Side-chain replacements in a minibinder against enoyl-CoA hydratase

How can a small protein hold a surface where oily side chains lie right beside charged ones? Covering nonpolar groups releases water and generally favors association, but covering a charge is costly unless a polar partner takes the water's place. The site considered here, on an enoyl-CoA hydratase from Actinomycetota, poses both demands: it is mostly helical, with leucines, valines and a tryptophan set among arginines and a glutamate.

Target sequence: MTGRIGLDRVGAVAVITLDNSRIKNALTQQMAHDLGAVCEQIDADPSIGCTVIQGAGGTFCSGADTSTWADTYGDDPLSDEAYADTDEMYGSFVRFGELKAPTIAAVRGSAVGAGLNLALAADLRVVSQDARLMAGFLKAGIHPGGGFFTLVRRLAGREAASLLGLFSQEISGVEAKAFGMAGVCVPDEDTEKTAAEIAQLVARDPLIARRAKRSFNLETQSTPLPWAAALEVERGVQLWTQARRLKQTQAQA

The starting binder has three helices and 66 residues: SEEEKLDKYEERRDAIAREIASGKHTPEEIKALIYQLQQAIFDATGMTPEQQEAYTAARAPLVDEV

Predicted starting complex, target first:
Amino acid sequence: MTGRIGLDRVGAVAVITLDNSRIKNALTQQMAHDLGAVCEQIDADPSIGCTVIQGAGGTFCSGADTSTWADTYGDDPLSDEAYADTDEMYGSFVRFGELKAPTIAAVRGSAVGAGLNLALAADLRVVSQDARLMAGFLKAGIHPGGGFFTLVRRLAGREAASLLGLFSQEISGVEAKAFGMAGVCVPDEDTEKTAAEIAQLVARDPLIARRAKRSFNLETQSTPLPWAAALEVERGVQLWTQARRLKQTQAQA
Amino acid sequence: SEEEKLDKYEERRDAIAREIASGKHTPEEIKALIYQLQQAIFDATGMTPEQQEAYTAARAPLVDEV
Repeated sequence: MTGRIGLDRVGAVAVITLDNSRIKNALTQQMAHDLGAVCEQIDADPSIGCTVIQGAGGTFCSGADTSTWADTYGDDPLSDEAYADTDEMYGSFVRFGELKAPTIAAVRGSAVGAGLNLALAADLRVVSQDARLMAGFLKAGIHPGGGFFTLVRRLAGREAASLLGLFSQEISGVEAKAFGMAGVCVPDEDTEKTAAEIAQLVARDPLIARRAKRSFNLETQSTPLPWAAALEVERGVQLWTQARRLKQTQAQA
Repeated sequence: SEEEKLDKYEERRDAIAREIASGKHTPEEIKALIYQLQQAIFDATGMTPEQQEAYTAARAPLVDEV
């Protein structure tokens, strides 16, 4: 009903805020639509070099707001309308993960179900020590729908994907770091600050950040590239950035 | 423009890299695709024939290990 997606800018960093605090930032249909729209705005602005996604009120996202989604599915979950709404929600997570500039999820409090799926779509996760991460799909009688098993397996292996996705166990931010699902783990109150600091470093040069992410995606896909190929994936862009830096240095002299 | 040249280079680079990662190719075919990645760099940067030859020679031992 009343949830919203905030978009703020701090220098070259975009900050997306999930805000439905009465229900721990659960995603409404409108929030899912607006997340996609915000991602379009971010990519249209080449001066943005990194995006941070976070939750309002000390929590990340507790899943989908089932009261809103239940109305959408009505009598036929496979109807054109029901399919399109579900497709838009998961499409917004994919859209966020495919932002041209690097992305960071700042996760404290709960990241559950669709909320965890969204956090997993980021390039990097900064989690608080006491964060609570859970899939919860099977516990709620619903199969995952956002590529959940794949996202966890890529980060933390088959055992973690089983623990979370099949057996519905909860893990802490400390455990997420230990599994490799998060790159950084800090005290709760430092979570968003740390994500913002890391984002500012990569966002110093938005053009390079965006090009680096494109190469990163090519080289970290499921089927590995031989090192000989990875060198060539990177070297052309490196040569371009070396030439660009030389021109910048000469213009300042 | 230089940015348009980089964009076109990256489109070609991406297509070749996806072919390498497709799992469909023999080692010999992958080596040929790696040399196509090099050619894309040469076309985009305007390296001289001497620079291209030196570049390819420096990479050859690693490519041969594919």

All structures and binding effects here are model predictions, and experiments might show something different. Each variant is built from the reference, meaning the leading design at that point, and is compared with it. The starting binder is the first reference.

1. Carrying I30V, the binder is predicted to attach to the target about as firmly as before. Binder I30, in helix 2, only grazes P226 in a target loop, and valine, one carbon smaller, does the same. The extra carbon seems to contribute little at such a marginal contact. The reference stays as it is.

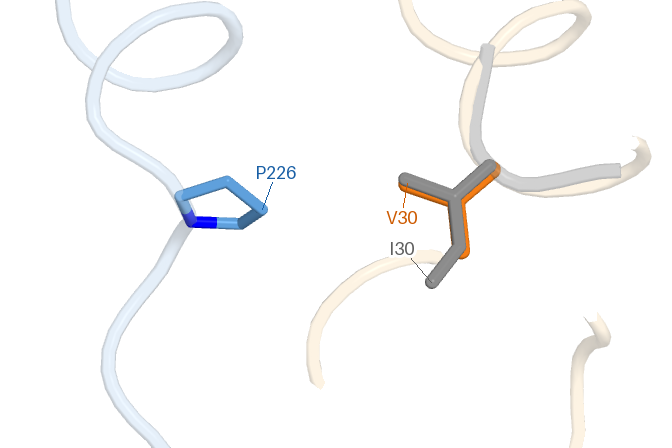
I30V beside target P226, with the old side chain in gray, the new one in orange and target residues in blue. In every panel, a dashed line is a polar contact in that particular model; some don't hold up in repeat predictions, and the text doesn't count them.

2. The L37D+I41K variant is predicted to bind the target far worse. In helix 2 of the reference, L37 lies against target A229 and E232, and I41 against E232, R235 and G236. D37 loses A229 and leaves a carboxylate next to the acidic E232. K41 forms a salt bridge with E232 and reaches L239, but binder R59 loses its own bridge to that glutamate. Elsewhere, binder D14 leaves target L218 and binder L62 meets target W227. Placing charges where nonpolar side chains covered the target helix probably costs more than the new bridge returns, although the two effects cannot be separated. Both replacements are dropped.

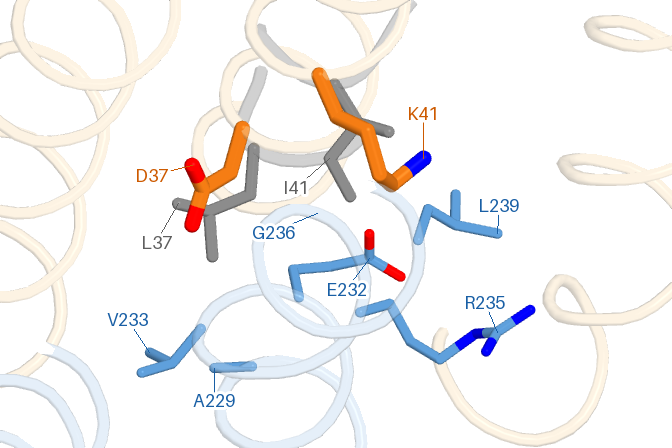
L37D+I41K with target A229, E232, V233, R235, G236 and L239.

3. The thing to know about I20L is that it weakens the predicted interaction with the target. I20, in binder helix 1, fits against target L225 and A229, whereas leucine only brushes them. Binder D14 also loses target L218, while binder E3 gains target L207. Leucine has the same atoms as isoleucine but branches farther from the backbone, so shape appears to matter here as well as hydrophobicity. I20 is retained.

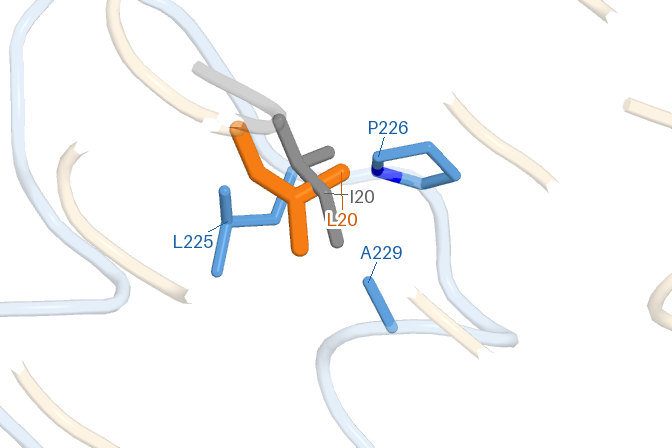
I20L with target L225, P226 and A229.

4. Predicted affinity for the target after E10V is reduced. E10, in binder helix 1, forms salt bridges with target R211 and R214 and rests against both arginines and V237. Valine keeps only a nonpolar contact with R214, and binder D14 again slips off target L218. A short, uncharged side chain can neither pair with the arginines nor span the same surface, which likely explains the decline. E10 stays.

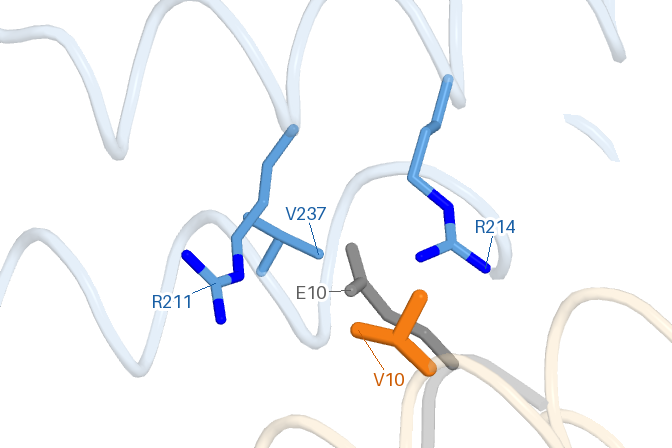
E10V with target R211, R214 and V237.

5. Introduced into the binder, K8E+L37M gives a computed affinity that is essentially conserved. Position 8, in helix 1, has no lasting contact with the target as either lysine or glutamate. At position 37, methionine remains against target E232 and exchanges A229 for V233. One flexible nonpolar side chain can apparently stand in for leucine here, at least in this pairing. With no gain, neither replacement is carried forward.

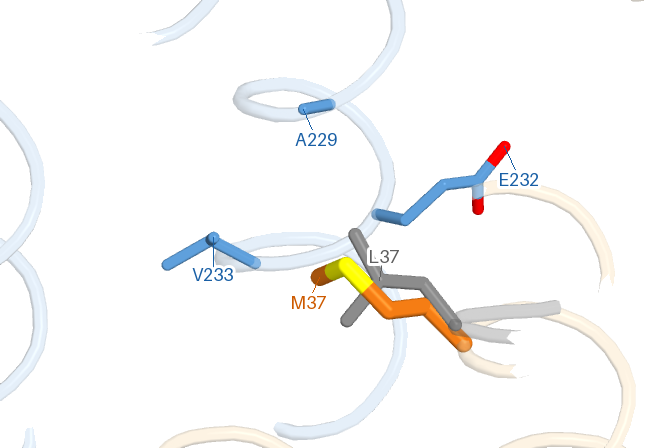
L37M with target A229, E232 and V233.

6. The A44F change is predicted to help binding. A44, in binder helix 2, makes no persistent contact with the target, but phenylalanine extends to target W240. Binder E3 also settles against target L207. The likely benefit is that an aromatic ring covers part of a large hydrophobic side chain that alanine could not reach, and does so without displacing existing contacts. This variant becomes the reference.

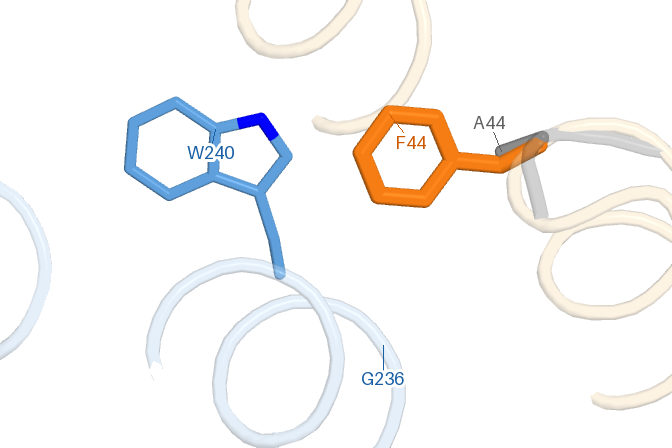
A44F with target G236 and W240.

7. Carrying A17L, the binder is expected to attach to the target much less firmly. A17, in helix 1, touches target L218, and leucine adds L225 and V233. However, binder I20 loses target L225 and A229, and binder L37 loses A229 as well. The larger side chain seems to act as a wedge, making its own contacts at its neighbors' expense. Added bulk therefore has to be judged across the whole interface. A17 is kept.

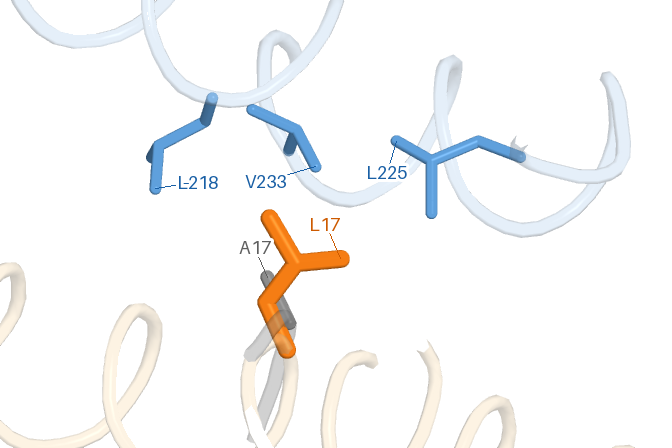
A17L with target L218, L225 and V233.

8. The Q38M+T45V variant is modelled to bind the target about as well as the reference. Both positions are in binder helix 2. Methionine stays against target E232 but cannot make the hydrogen bond that Q38 provides. Valine makes fuller contact with target L239 than T45 does, and a salt bridge appears between binder E2 and target K247. The gains may offset the lost hydrogen bond, or each change may matter little. The pair is not adopted.

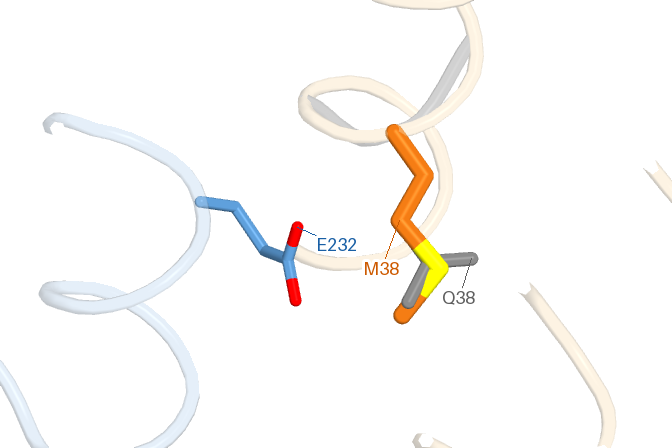
Q38M beside target E232.

9. What to know about E11H is that it weakens the modelled interaction. Position 11, in binder helix 1, only skims target R214 with either side chain, so the contacts do not explain the result. One possibility is that glutamate's negative charge attracts this arginine-rich part of the target even without a salt bridge. The reference keeps E11.

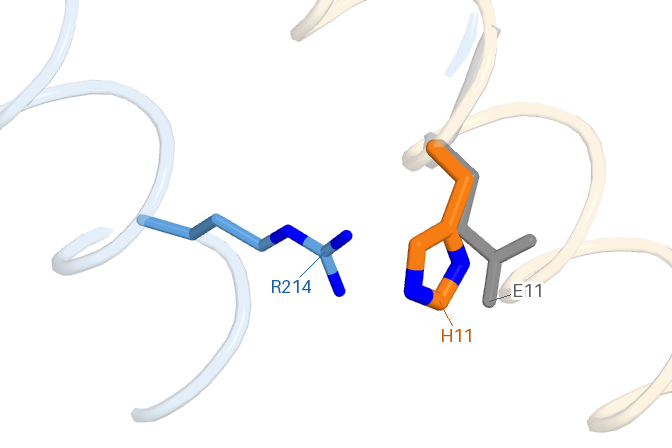
E11H beside target R214.

10. After A21S+I30F, predicted affinity for the target is lower. Binder A21, in helix 1, lightly touches target Q221, T223 and L225, and serine keeps only the faint contacts with T223 and L225. F30 presses more fully against target P226 than isoleucine does. These small shifts offer no clear cause, and either replacement could be responsible. Both are discarded.

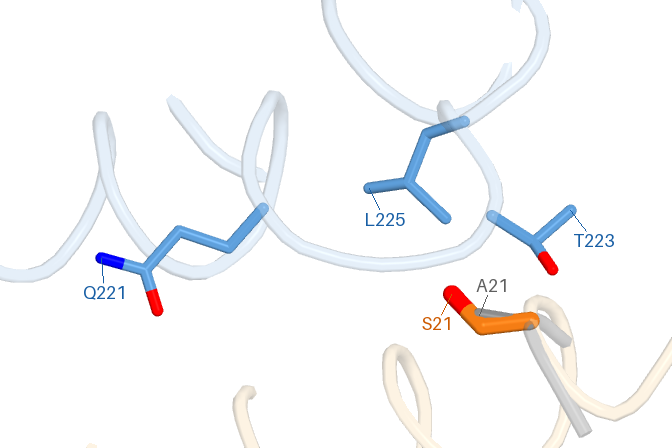
A21S with target Q221, T223 and L225.

11. Introduced together, E3L+R18N give an improved predicted affinity. Near the start of binder helix 1, E3 lies against target L207, and leucine covers both L207 and W240. Farther along, R18 only brushes target L218, whereas asparagine forms a hydrogen bond with Q221. Binder I20 gives up target A229. Each replacement makes chemical sense, one matching a hydrophobic patch and the other a polar loop residue, but neither is tested alone, so the credit is shared. Both join A44F in the new reference.

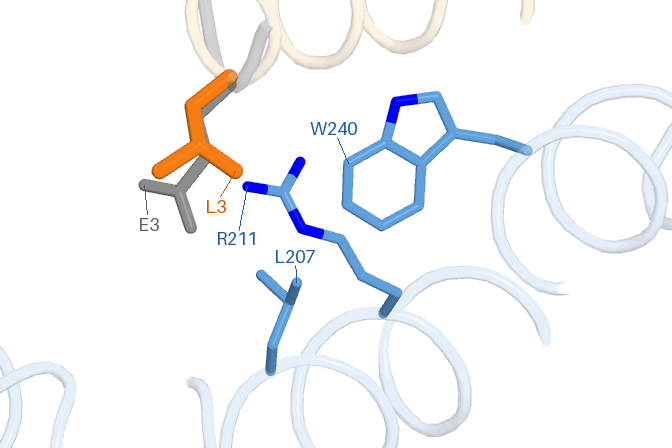
E3L with target L207, R211 and W240.

12. The Y9F change hurts binding in the prediction. With or without its hydroxyl, the ring at position 9 in binder helix 1 lies over target G236. Binder F44 now touches G236 too, while the hydrogen bond from binder N18 to target Q221 disappears. The hydroxyl has no identified hydrogen-bond partner on the target, so its effect may be indirect, perhaps through the way the helix sits. Y9 remains.

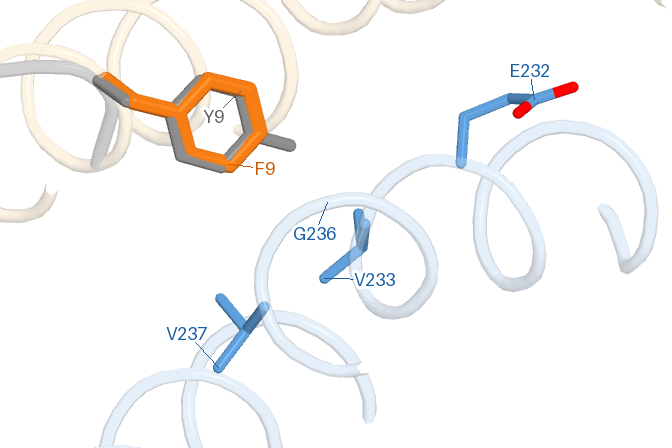
Y9F with target E232, V233, G236 and V237.

13. Carrying I41L+R59M, the binder is predicted to hold the target less firmly. L41 keeps target R235 but loses E232 and G236. In binder helix 3, M59 meets target L231 and removes a like-charge approach to R235, but gives up the salt bridge to E232. Binder I34 also leaves target A228, while F44 gains G236. Poorer fit at 41, the missing bridge, or both could account for the result. The reference is unchanged.

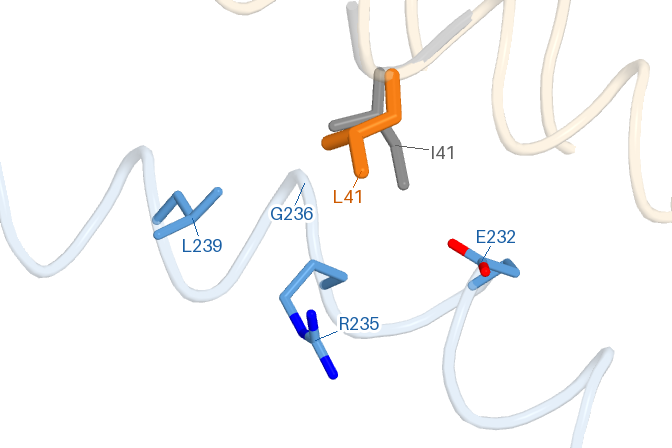
I41L with target E232, R235, G236 and L239.

14. The L6Y variant is predicted to bind the target much worse. Like leucine, tyrosine at this helix 1 position contacts target R211 and W240. The losses lie around it: binder L3 parts from target L207 and W240, and binder E10 loses its salt bridge to R211. The ring is probably too bulky for the space and disturbs its neighbors along the helix. An aromatic group near W240 is thus useful only where there is room for it. L6 is retained.

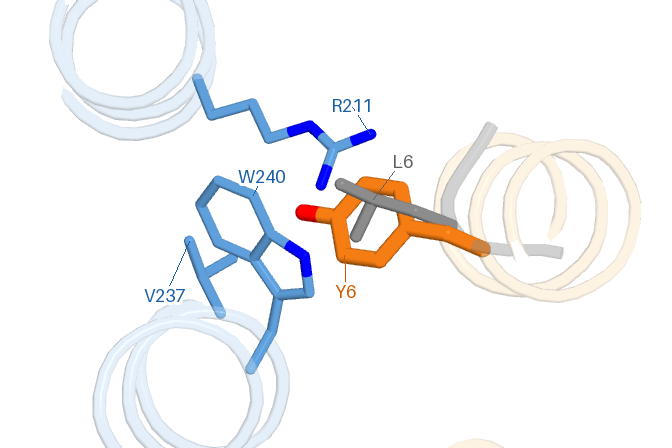
L6Y with target R211, V237 and W240.

15. The point about A21R is that it leaves the predicted interaction much as it was. Where alanine barely reaches the target loop, arginine lies along Q221, T223 and L225, hydrogen bonding to Q221 and to the backbone of L218 and T223. Binder A17 gains target L225, but N18 loses its bond to Q221 and D14 its contact with L218. Those losses, together with the cost of immobilizing a long side chain, may cancel the gains. The replacement is not kept.

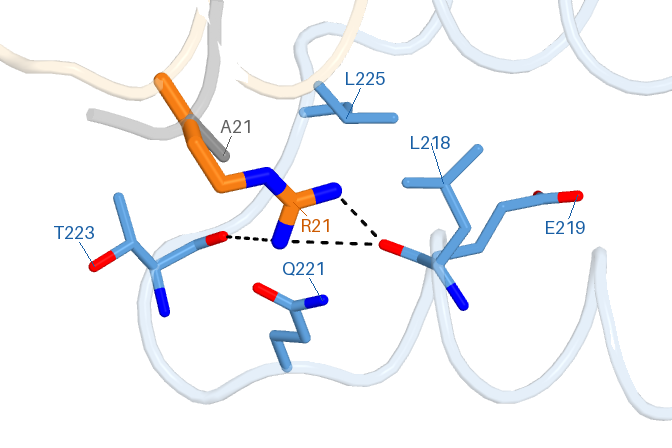
A21R with target L218, E219, Q221, T223 and L225.

16. Computed affinity for the target after L3P+E10D is reduced. P3 loses the contacts of leucine with target L207 and W240. D10 preserves the salt bridges to R211 and R214 but, being shorter than glutamate, no longer rests against R211 or V237. Binder I20 regains target A229 and binder R59 meets target L231. Lost nonpolar coverage is a plausible cause, though it cannot be assigned to either position alone. Neither replacement is carried forward.

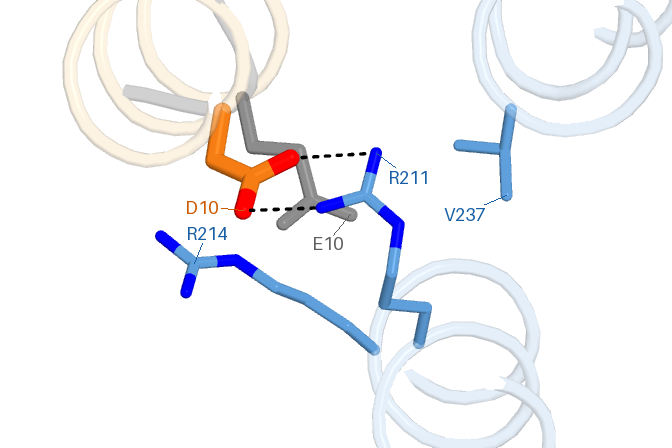
E10D with target R211, R214 and V237.

The best design overall is the one from variant 11, carrying E3L+R18N+A44F. It is predicted to bind far better than the starting binder, and its interface is modelled with confidence.

Final sequence: SELEKLDKYEERRDAIANEIASGKHTPEEIKALIYQLQQAIFDFTGMTPEQQEAYTAARAPLVDEV

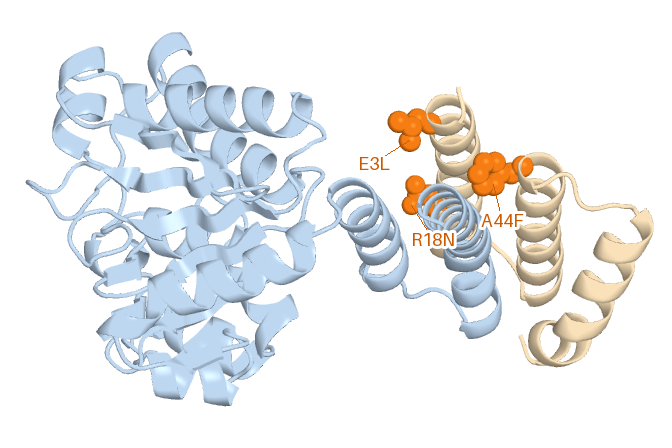
The whole final complex, with the target in pale blue, the binder in pale orange and the side chains that differ from the start as orange spheres.

The predictions favor a binder that covers the target's hydrophobic patch at L207 and W240, using phenylalanine at binder position 44 and leucines at 3 and 6. Beside that patch, target R211 and R214 call for acidic partners, supplied by binder D7, E10 and D14, with glutamate also preferred at 11. Binder Y9 is favored over phenylalanine above target G236, and R13 hydrogen bonds to target S215 and the backbone of V233, though it is never varied. Toward the target loop, the favored arrangement is a small residue at 17, isoleucine at 20 and an asparagine at 18 that reaches Q221, whose benefit is seen only together with L3.

Along the target helix from A228 to G236, the preferred design places nonpolar side chains at binder positions 34, 37 and 41, while Q38, Y55 and R59 provide polar partners for target E232. The predictions argue against charging 37 and 41 together, stripping the acid from 10, adding bulk at 6 or 17, and assuming that leucine can substitute for isoleucine. Extra contacts at 21 and 30 bring no predicted gain in these variants. The models favor filling unused space while leaving the neighboring contacts in place.